# Shaping a minibinder against PX domain containing 1

The target was PX domain containing 1.

Target sequence: MASAVFEGTSLVNMFVRGCWVNGIRRLIVSRRGDEEEFFEIRTEWSDRSVLYLHRSFADLGRLCKRLRDAFPEDRSELARTPLRQGLLAIKGAHDIETRLNEVEKLLETVISMPLFQV

Starting minibinder: MSSKILLKIEEEISPNIKKEMILYEDGKLSLVRNKNGKVSEAVFEIVSFGDFAIFLKLFGKDVSKEEVRKVAEKLNQ

Predicted structure:
């Protein structure tokens, strides 16, 4: 940091305004050129900066499952999400819109858990 | 836990409910809730700063710019 750090500088807080599914990417995941489908997730921060990450449906499914298993009192919305059926539907689906809709629902479920929101 | 803590944030929602998010230097991230003495925990592995953003959004608490910078440097955003 070129500027001097004043005591007040660390008082500017950061938070994530939201996370959304931006689209689907096919990324090469092996030296043989095998491709895997990833969902591009857009994160927007309080200063309006934007960062992207890439996660498979399986990654997001594992996230949801671990939250559901660890916090059973909050699982009413998570328990109603058929993670195994959703994963199978996405693997067999030819319709990109259907896959995007399912991942958006999963992401929204994860980030909207009431007991971690105040 | 063998790994050092990179970041720990916590919030007391009410006298009986406390939540914590702990990020370790090895990339483990722990979400902990203590409700009326009952402790629940979920542990995740994260590899990028974008992963951290998802969990920070889930947790719902502000962090300082210094904390964000420290995490970003460690996780290679």

None of these binders was made or assayed, so every structure and binding effect described here is a prediction.

## The third strand and first helix

The first candidate changed binder Arg33 to Ile and Lys57 to Phe. Predicted binding was greatly reduced, and the starting design remained the current lead. On the third strand, Ile33 still touched target Phe71 and Leu115 but could not replace arginine's salt bridges to Glu73 and Asp74. On the first helix, Phe57 kept lysine's neighbours but lost its hydrogen bond to the backbone of target Arg17. Either polar loss could have contributed.

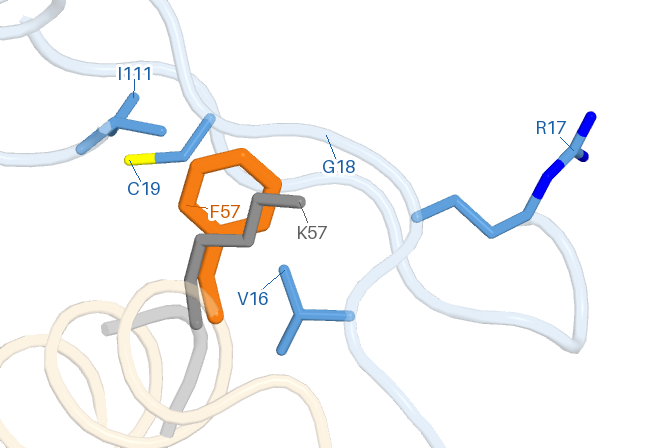
Binder Lys57 to Phe beside target Val16, Arg17, Gly18, Cys19 and Ile111, with the old side chain gray, the new one orange and target residues blue. Only one of the repeated predictions is pictured each time, with dashes for its possible hydrogen bonds; the text counts only contacts that most of the models share.

## The outer strands, the helix and its loops

Next came binder Ile13 to Pro with Val63 to Met, which reduced predicted binding. Ile13 had rested against target Val118, which proline hardly reached. Met63 preserved the backbone hydrogen bond to target Met14 but lost valine's packing against it. Proline also lacks the backbone NH used in strand pairing, though the blame cannot be assigned to either substitution alone.

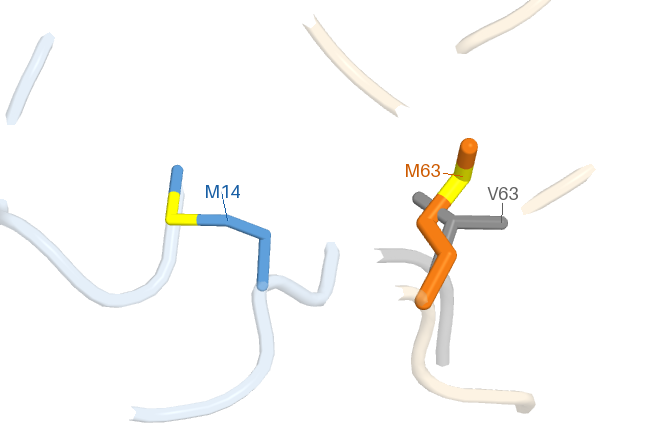
Binder Val63 to Met beside target Met14.

With binder Ser40 to Asn and Leu58 to Ile, predicted binding improved, and this candidate became the current lead. Asn40, on the fourth strand, stayed against target Phe71 and added a hydrogen bond to the backbone of Ala70. In the helix, Ile58 kept target Val110 and Phe116 while exchanging Leu67 for Ile111. The gain may reflect the new bond, the reshaped hydrophobic fit or both.

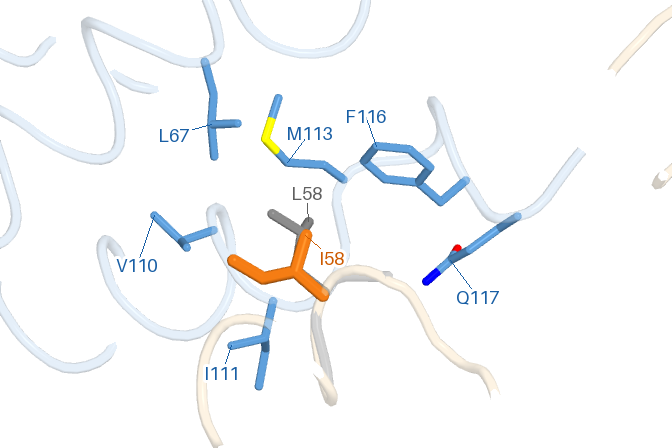
Binder Leu58 to Ile among target residues including Leu67, Val110, Ile111 and Phe116.

Changing binder Ile13 to Leu improved predicted binding, and the substitution was carried forward. Where isoleucine had met target Val118, leucine also reached Phe116 and Gln117. Leucine branches farther from the backbone, which probably suited this stretch of the target's tail. Elsewhere, binder Asn40 gained a hydrogen bond to target Glu73.

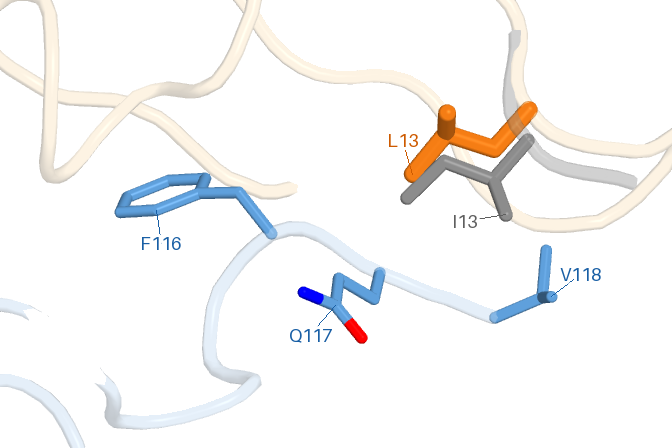
Binder Ile13 to Leu beside target Phe116, Gln117 and Val118.

Binder Phe44 to Met and Ile58 to Lys together sharply reduced predicted binding. In the current lead, Phe44 lay against target Leu63, Arg66 and Leu67, and Ile58 against target Val110, Ile111 and Phe116. The candidate could not be placed reliably, so its contacts are unknown. The cost of burying a charge in a hydrophobic patch is one plausible explanation.

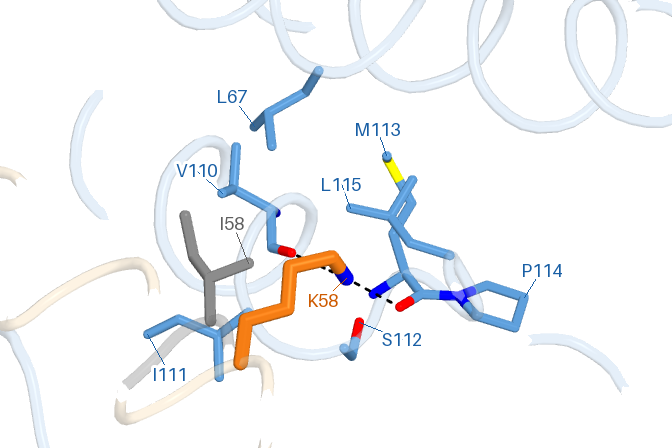
Binder Ile58 to Lys with target residues including Leu67, Val110, Ile111 and Leu115.

After binder Glu41 to Arg, predicted binding was essentially unchanged, and the current lead stood. Both side chains only grazed target Ala70, so even a charge reversal at this fourth-strand position apparently had little to act on.

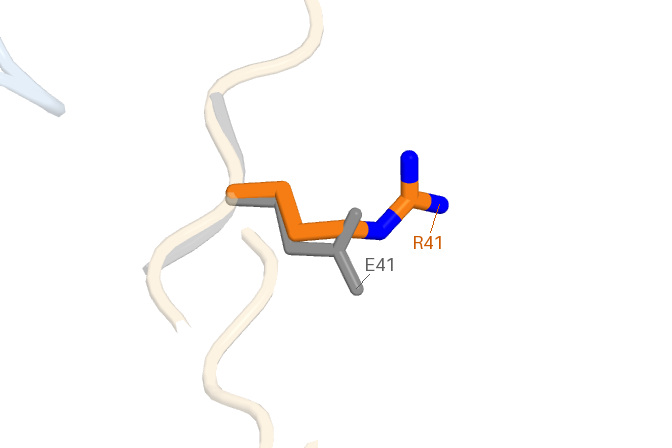
Binder Glu41 to Arg, with no target residue near enough to show.

The binder loop substitutions Val47 to Ala and Ser64 to Lys left predicted binding about the same and were not kept. Ala47 gave up a faint contact with target Arg55, while Lys64 merely brushed target Val12 and Asn13. Binder Val68 gained contact with target Trp45, perhaps offsetting losses at target Arg17 and Met14.

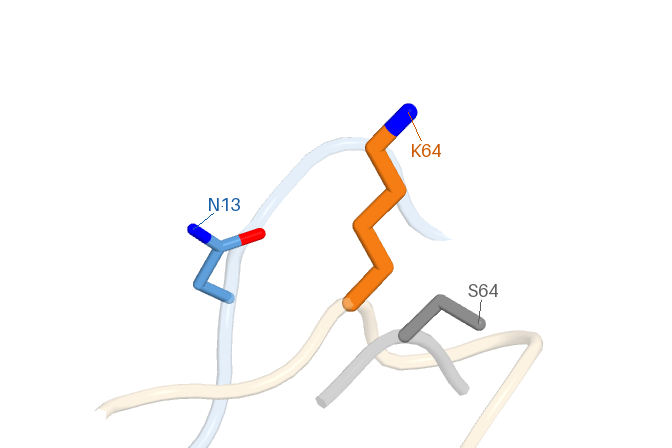
Binder Ser64 to Lys beside target Asn13.

## Around the fourth strand

Changing binder Phe44 to Leu and Phe59 to Leu greatly reduced predicted binding. Leu44 still met target Leu63 and Arg66 but no longer reached Leu67, while Leu59 retained contact with target Phe116. Both positions stayed hydrophobic, suggesting that the size or flat shape of an aromatic ring mattered at one or both.

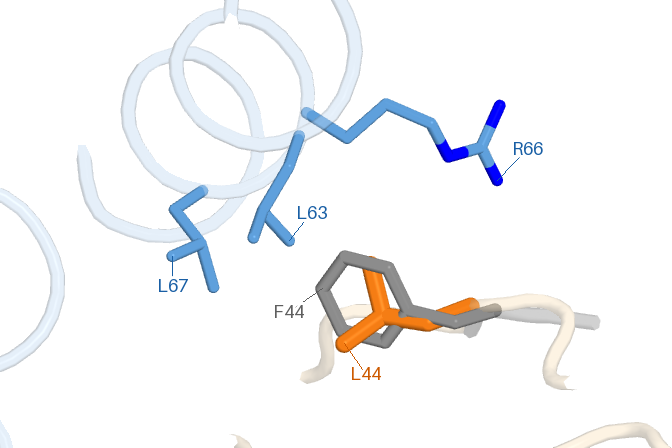
Binder Phe44 to Leu beside target Leu63, Arg66 and Leu67.

Another candidate paired binder Glu41 to Lys with Ala42 to Asn, and predicted binding was strongly reduced. The original residues had only skimmed the target around Ala70, and neither replacement held a steady contact. The whole binder shifted, losing interactions with target Glu73, Phe116 and Gln117. Since position 41 had tolerated arginine, the larger, polar residue at 42 is the likelier cause, although it was not tried alone.

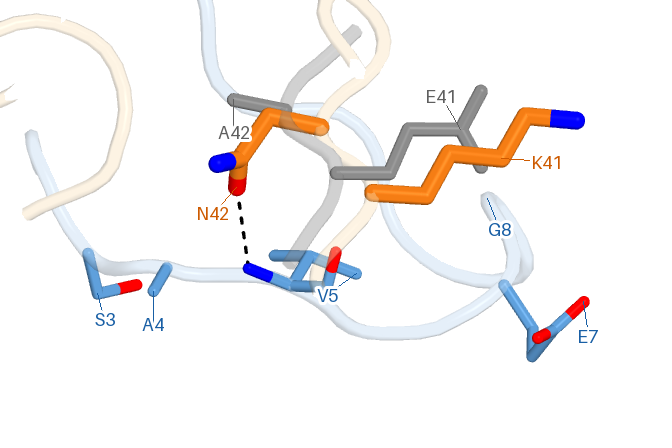
Binder Ala42 to Asn and Glu41 to Lys, with the old binder overlaid on the new pose near target Ser3, Ala4, Val5, Glu7 and Gly8.

Binder Glu12 to Gln combined with Val43 to Thr improved predicted binding, and both entered the current lead. Position 12 had no stable target contact before or after. Val43 had by now only a glancing contact with target Arg66, whereas Thr43 hydrogen-bonded to it through the binder's backbone, as valine had in the starting design. Threonine may have helped position the strand, but a contribution from removing the charge at 12 cannot be excluded.

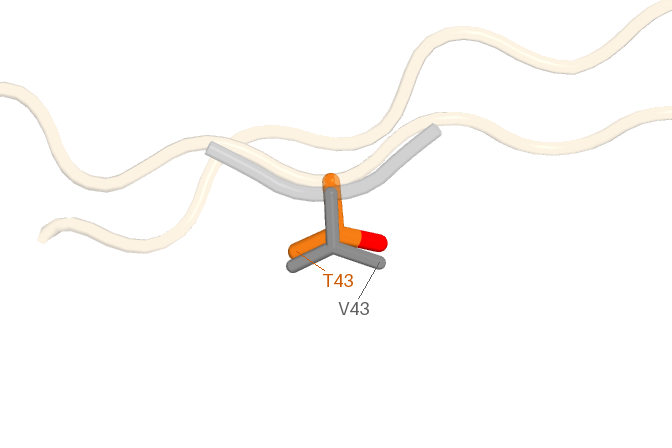
Binder Val43 to Thr, with no target residue within drawing distance.

## Facing the target's tail and acidic loop

With binder Lys19 to Met and Ser64 to Glu, predicted binding was reduced. Met19 still lay against target Phe116 but could not donate lysine's hydrogen bond to that residue's backbone. Glu64 stayed at the fringe, near target Val12 and Asn13. The missing bond, along with lost contacts to target Glu73, may have outweighed a new backbone bond between binder Lys65 and target Val12.

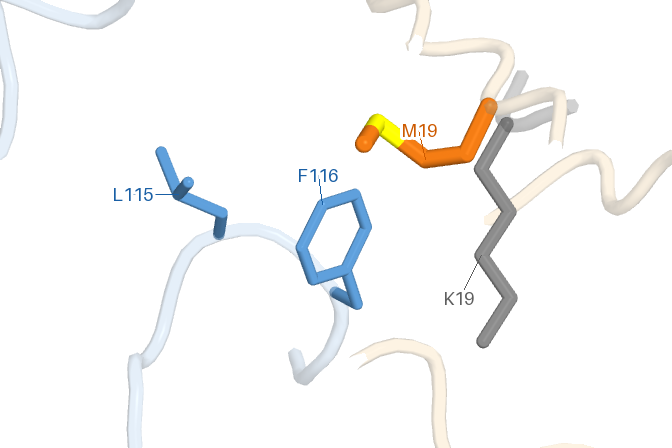
Binder Lys19 to Met beside target Leu115 and Phe116.

On the binder's first strand, Leu13 to Glu and Ser14 to Thr greatly reduced predicted binding. Leucine's packing against target Gln117 and Val118 gave way to marginal contacts, and Thr14 lost serine's light touch on Val118. A carboxylate probably made a poor partner for this largely hydrophobic tail.

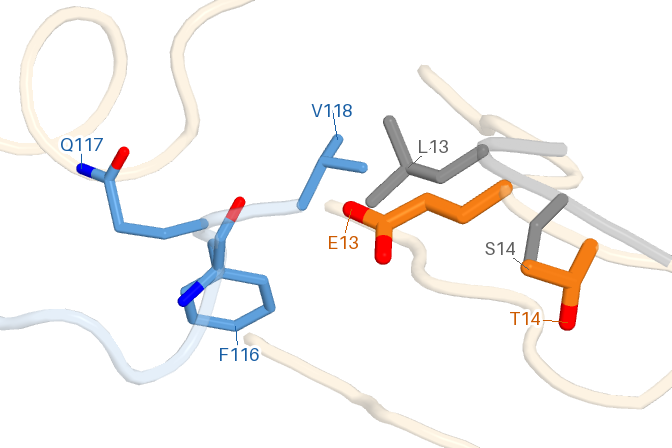
Binder Leu13 to Glu and Ser14 to Thr near target Phe116, Gln117 and Val118.

The single binder substitution Asn40 to Glu reduced predicted binding. Glutamate remained against target Phe71 but lost the hydrogen bonds to Ala70 and Glu73, and it placed a negative charge beside Glu73. Binder Arg33 also lost its salt bridge to that residue, though binder Lys35 gained one. Repulsion and lost hydrogen bonding both offer likely explanations.

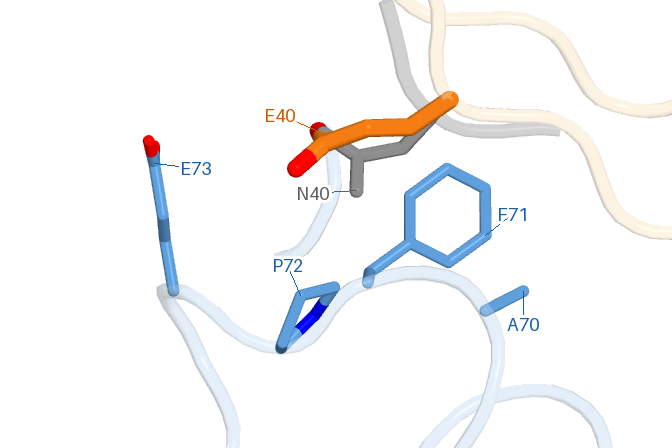
Binder Asn40 to Glu beside target Ala70, Phe71, Pro72 and Glu73.

For binder Lys19 to Arg with Leu31 to Phe, the result was reduced predicted binding. Phe31 reached beyond target Phe116 to Leu67 and Phe71, but Arg19 lacked lysine's bond to the target backbone, and binder Ile58 lost contact with target Phe116. The bulkier side chains may have gained contacts at the expense of their neighbours' fit.

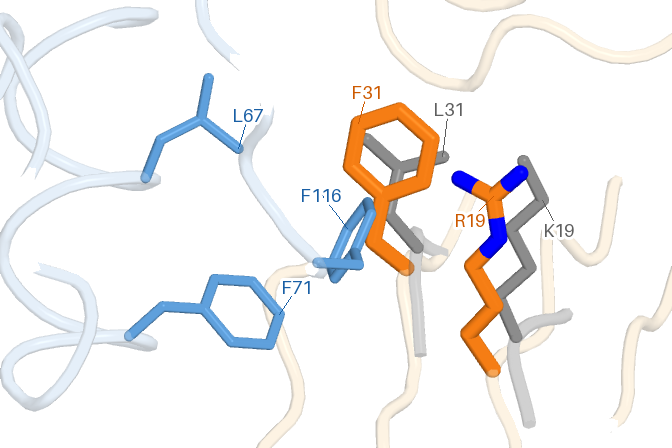
Binder Leu31 to Phe and Lys19 to Arg with target Leu67, Phe71 and Phe116.

Pairing binder Asn40 to Glu with Lys57 to Phe sharply reduced predicted binding. Glu40 again lost its hydrogen bonds and sat near target Glu73. Phe57 kept target Val16, Cys19 and Ile111 and added Arg17 and Gly18. The drop exceeded that from Glu40 alone in the same lead, implicating Phe57, although its contacts do not show why.

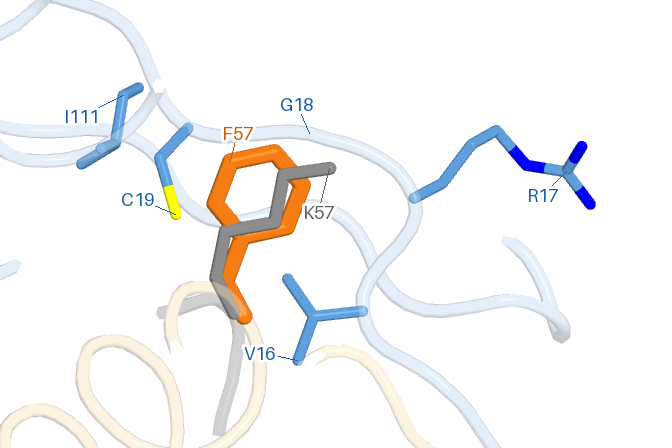
Binder Lys57 to Phe beside target Val16, Arg17, Gly18, Cys19 and Ile111.

## The target's Trp45 and Phe116 patches

Binder Arg33 to Lys and Ala53 to Ile reduced predicted binding. Lys33 kept the salt bridge to target Asp74 but lost the one to Glu73 and the hydrogen bond to the Leu115 backbone. Arginine's broad charged group may span those partners better. Ile53 added target Val16 and Leu51 to alanine's contacts with Thr43 and Trp45, but binder Phe52 lost touch with Trp45, so crowding is also possible.

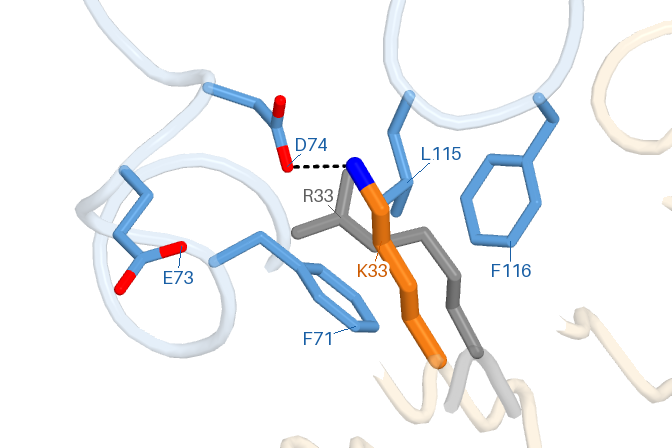
Binder Arg33 to Lys among target Phe71, Glu73, Asp74, Leu115 and Phe116.

When binder Leu56 was changed to Tyr, predicted binding was greatly reduced. Tyrosine retained target Val16 and Trp45, added Phe15 and hydrogen-bonded to the Met14 backbone. In the adjoining binder loop, however, Asp62 lost its hydrogen bond to target Asn13, and Val63 its packing against target Met14. The larger ring may have disturbed that loop, and a new salt bridge from binder Lys65 to target Asp47 did not make up the difference.

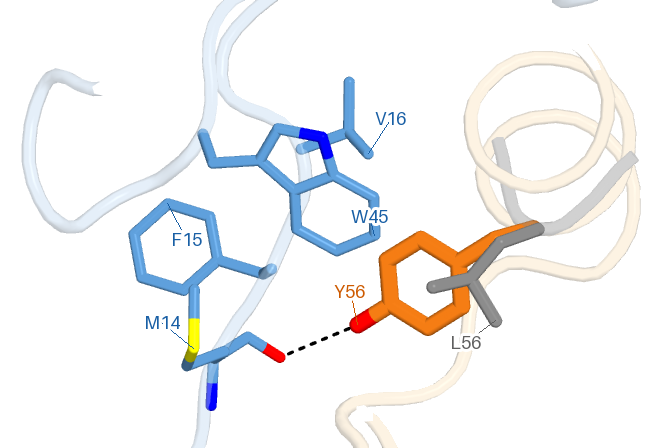
Binder Leu56 to Tyr beside target Met14, Phe15, Val16 and Trp45.

Binder Val32 to Phe with Phe49 to Val left predicted binding roughly unchanged, and neither was retained. Position 32 hardly met target Phe116 in either form. Val49 kept target Leu51 but lost Trp45, suggesting that this particular aromatic contact was dispensable.

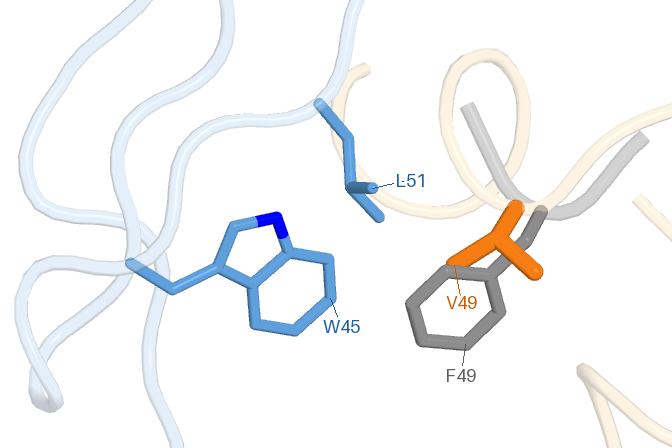
Binder Phe49 to Val beside target Trp45 and Leu51.

On the third strand, binder Leu31 to Thr strongly reduced predicted binding. Leucine had rested against target Phe116, but the candidate had no dependable bound arrangement to inspect. A shorter, more polar side chain may have weakened that hydrophobic contact or the binder's own core.

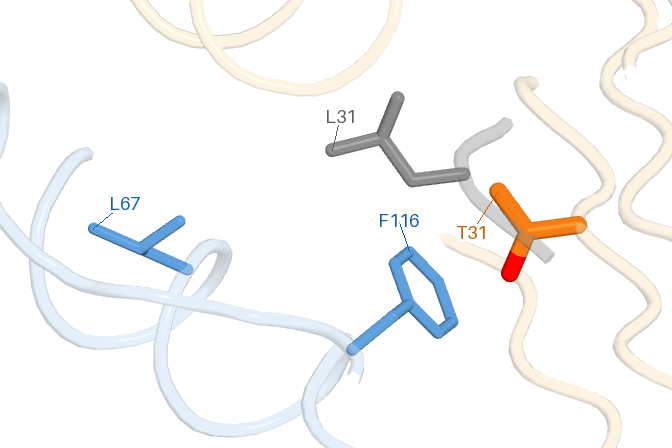
Binder Leu31 to Thr with target Leu67 and Phe116.

## The whole interface

The best design carried Glu12 to Gln, Ile13 to Leu, Ser40 to Asn, Val43 to Thr and Leu58 to Ile. Its predicted binding was greatly improved over the start, and its interface was modelled with confidence.

Final sequence: MSSKILLKIEEQLSPNIKKEMILYEDGKLSLVRNKNGKVNEATFEIVSFGDFAIFLKIFGKDVSKEEVRKVAEKLNQ

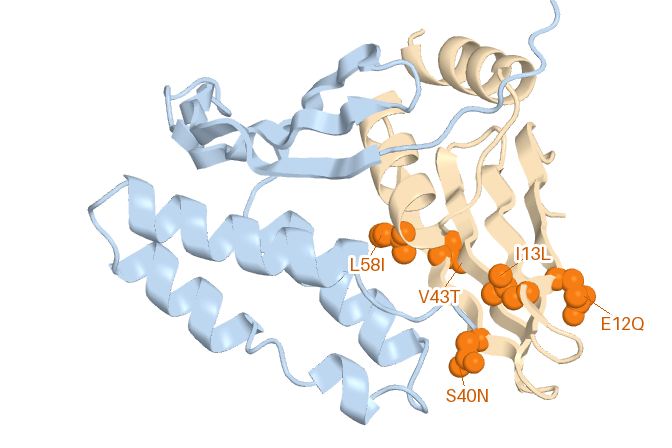
The final complex, with the target pale blue, the binder pale orange and side chains that differ from the start shown as orange spheres.

The predictions favor closely fitted hydrophobic side chains on the binder: Leu13 along the target's tail, Leu31, Ile58 and Phe59 around target Phe116, Phe44 against target Leu63 and Leu67, and Leu56 against target Val16 and Trp45. The evidence is most direct at binder positions 13, 31 and 56, each of which was changed alone.

Around that core, they favor specific polar partners. Binder Arg33 and Asn40 complement the target's acidic loop at Glu73 and Asp74, Lys19 bonds to the backbone of the target's tail, and the Thr43 backbone engages target Arg66. Lysine also appears preferable to phenylalanine at binder position 57, while positions 32, 41, 47, 49 and 64 each tolerated at least one substitution.

The predictions argue against a negative charge at binder position 40, polar or charged residues in the hydrophobic patches, and probably proline at 13 or asparagine at 42. They also discourage extra bulk where leucine already fits, since candidates with rings at 31 or 56 touched more of the target from those positions and still had reduced predicted binding.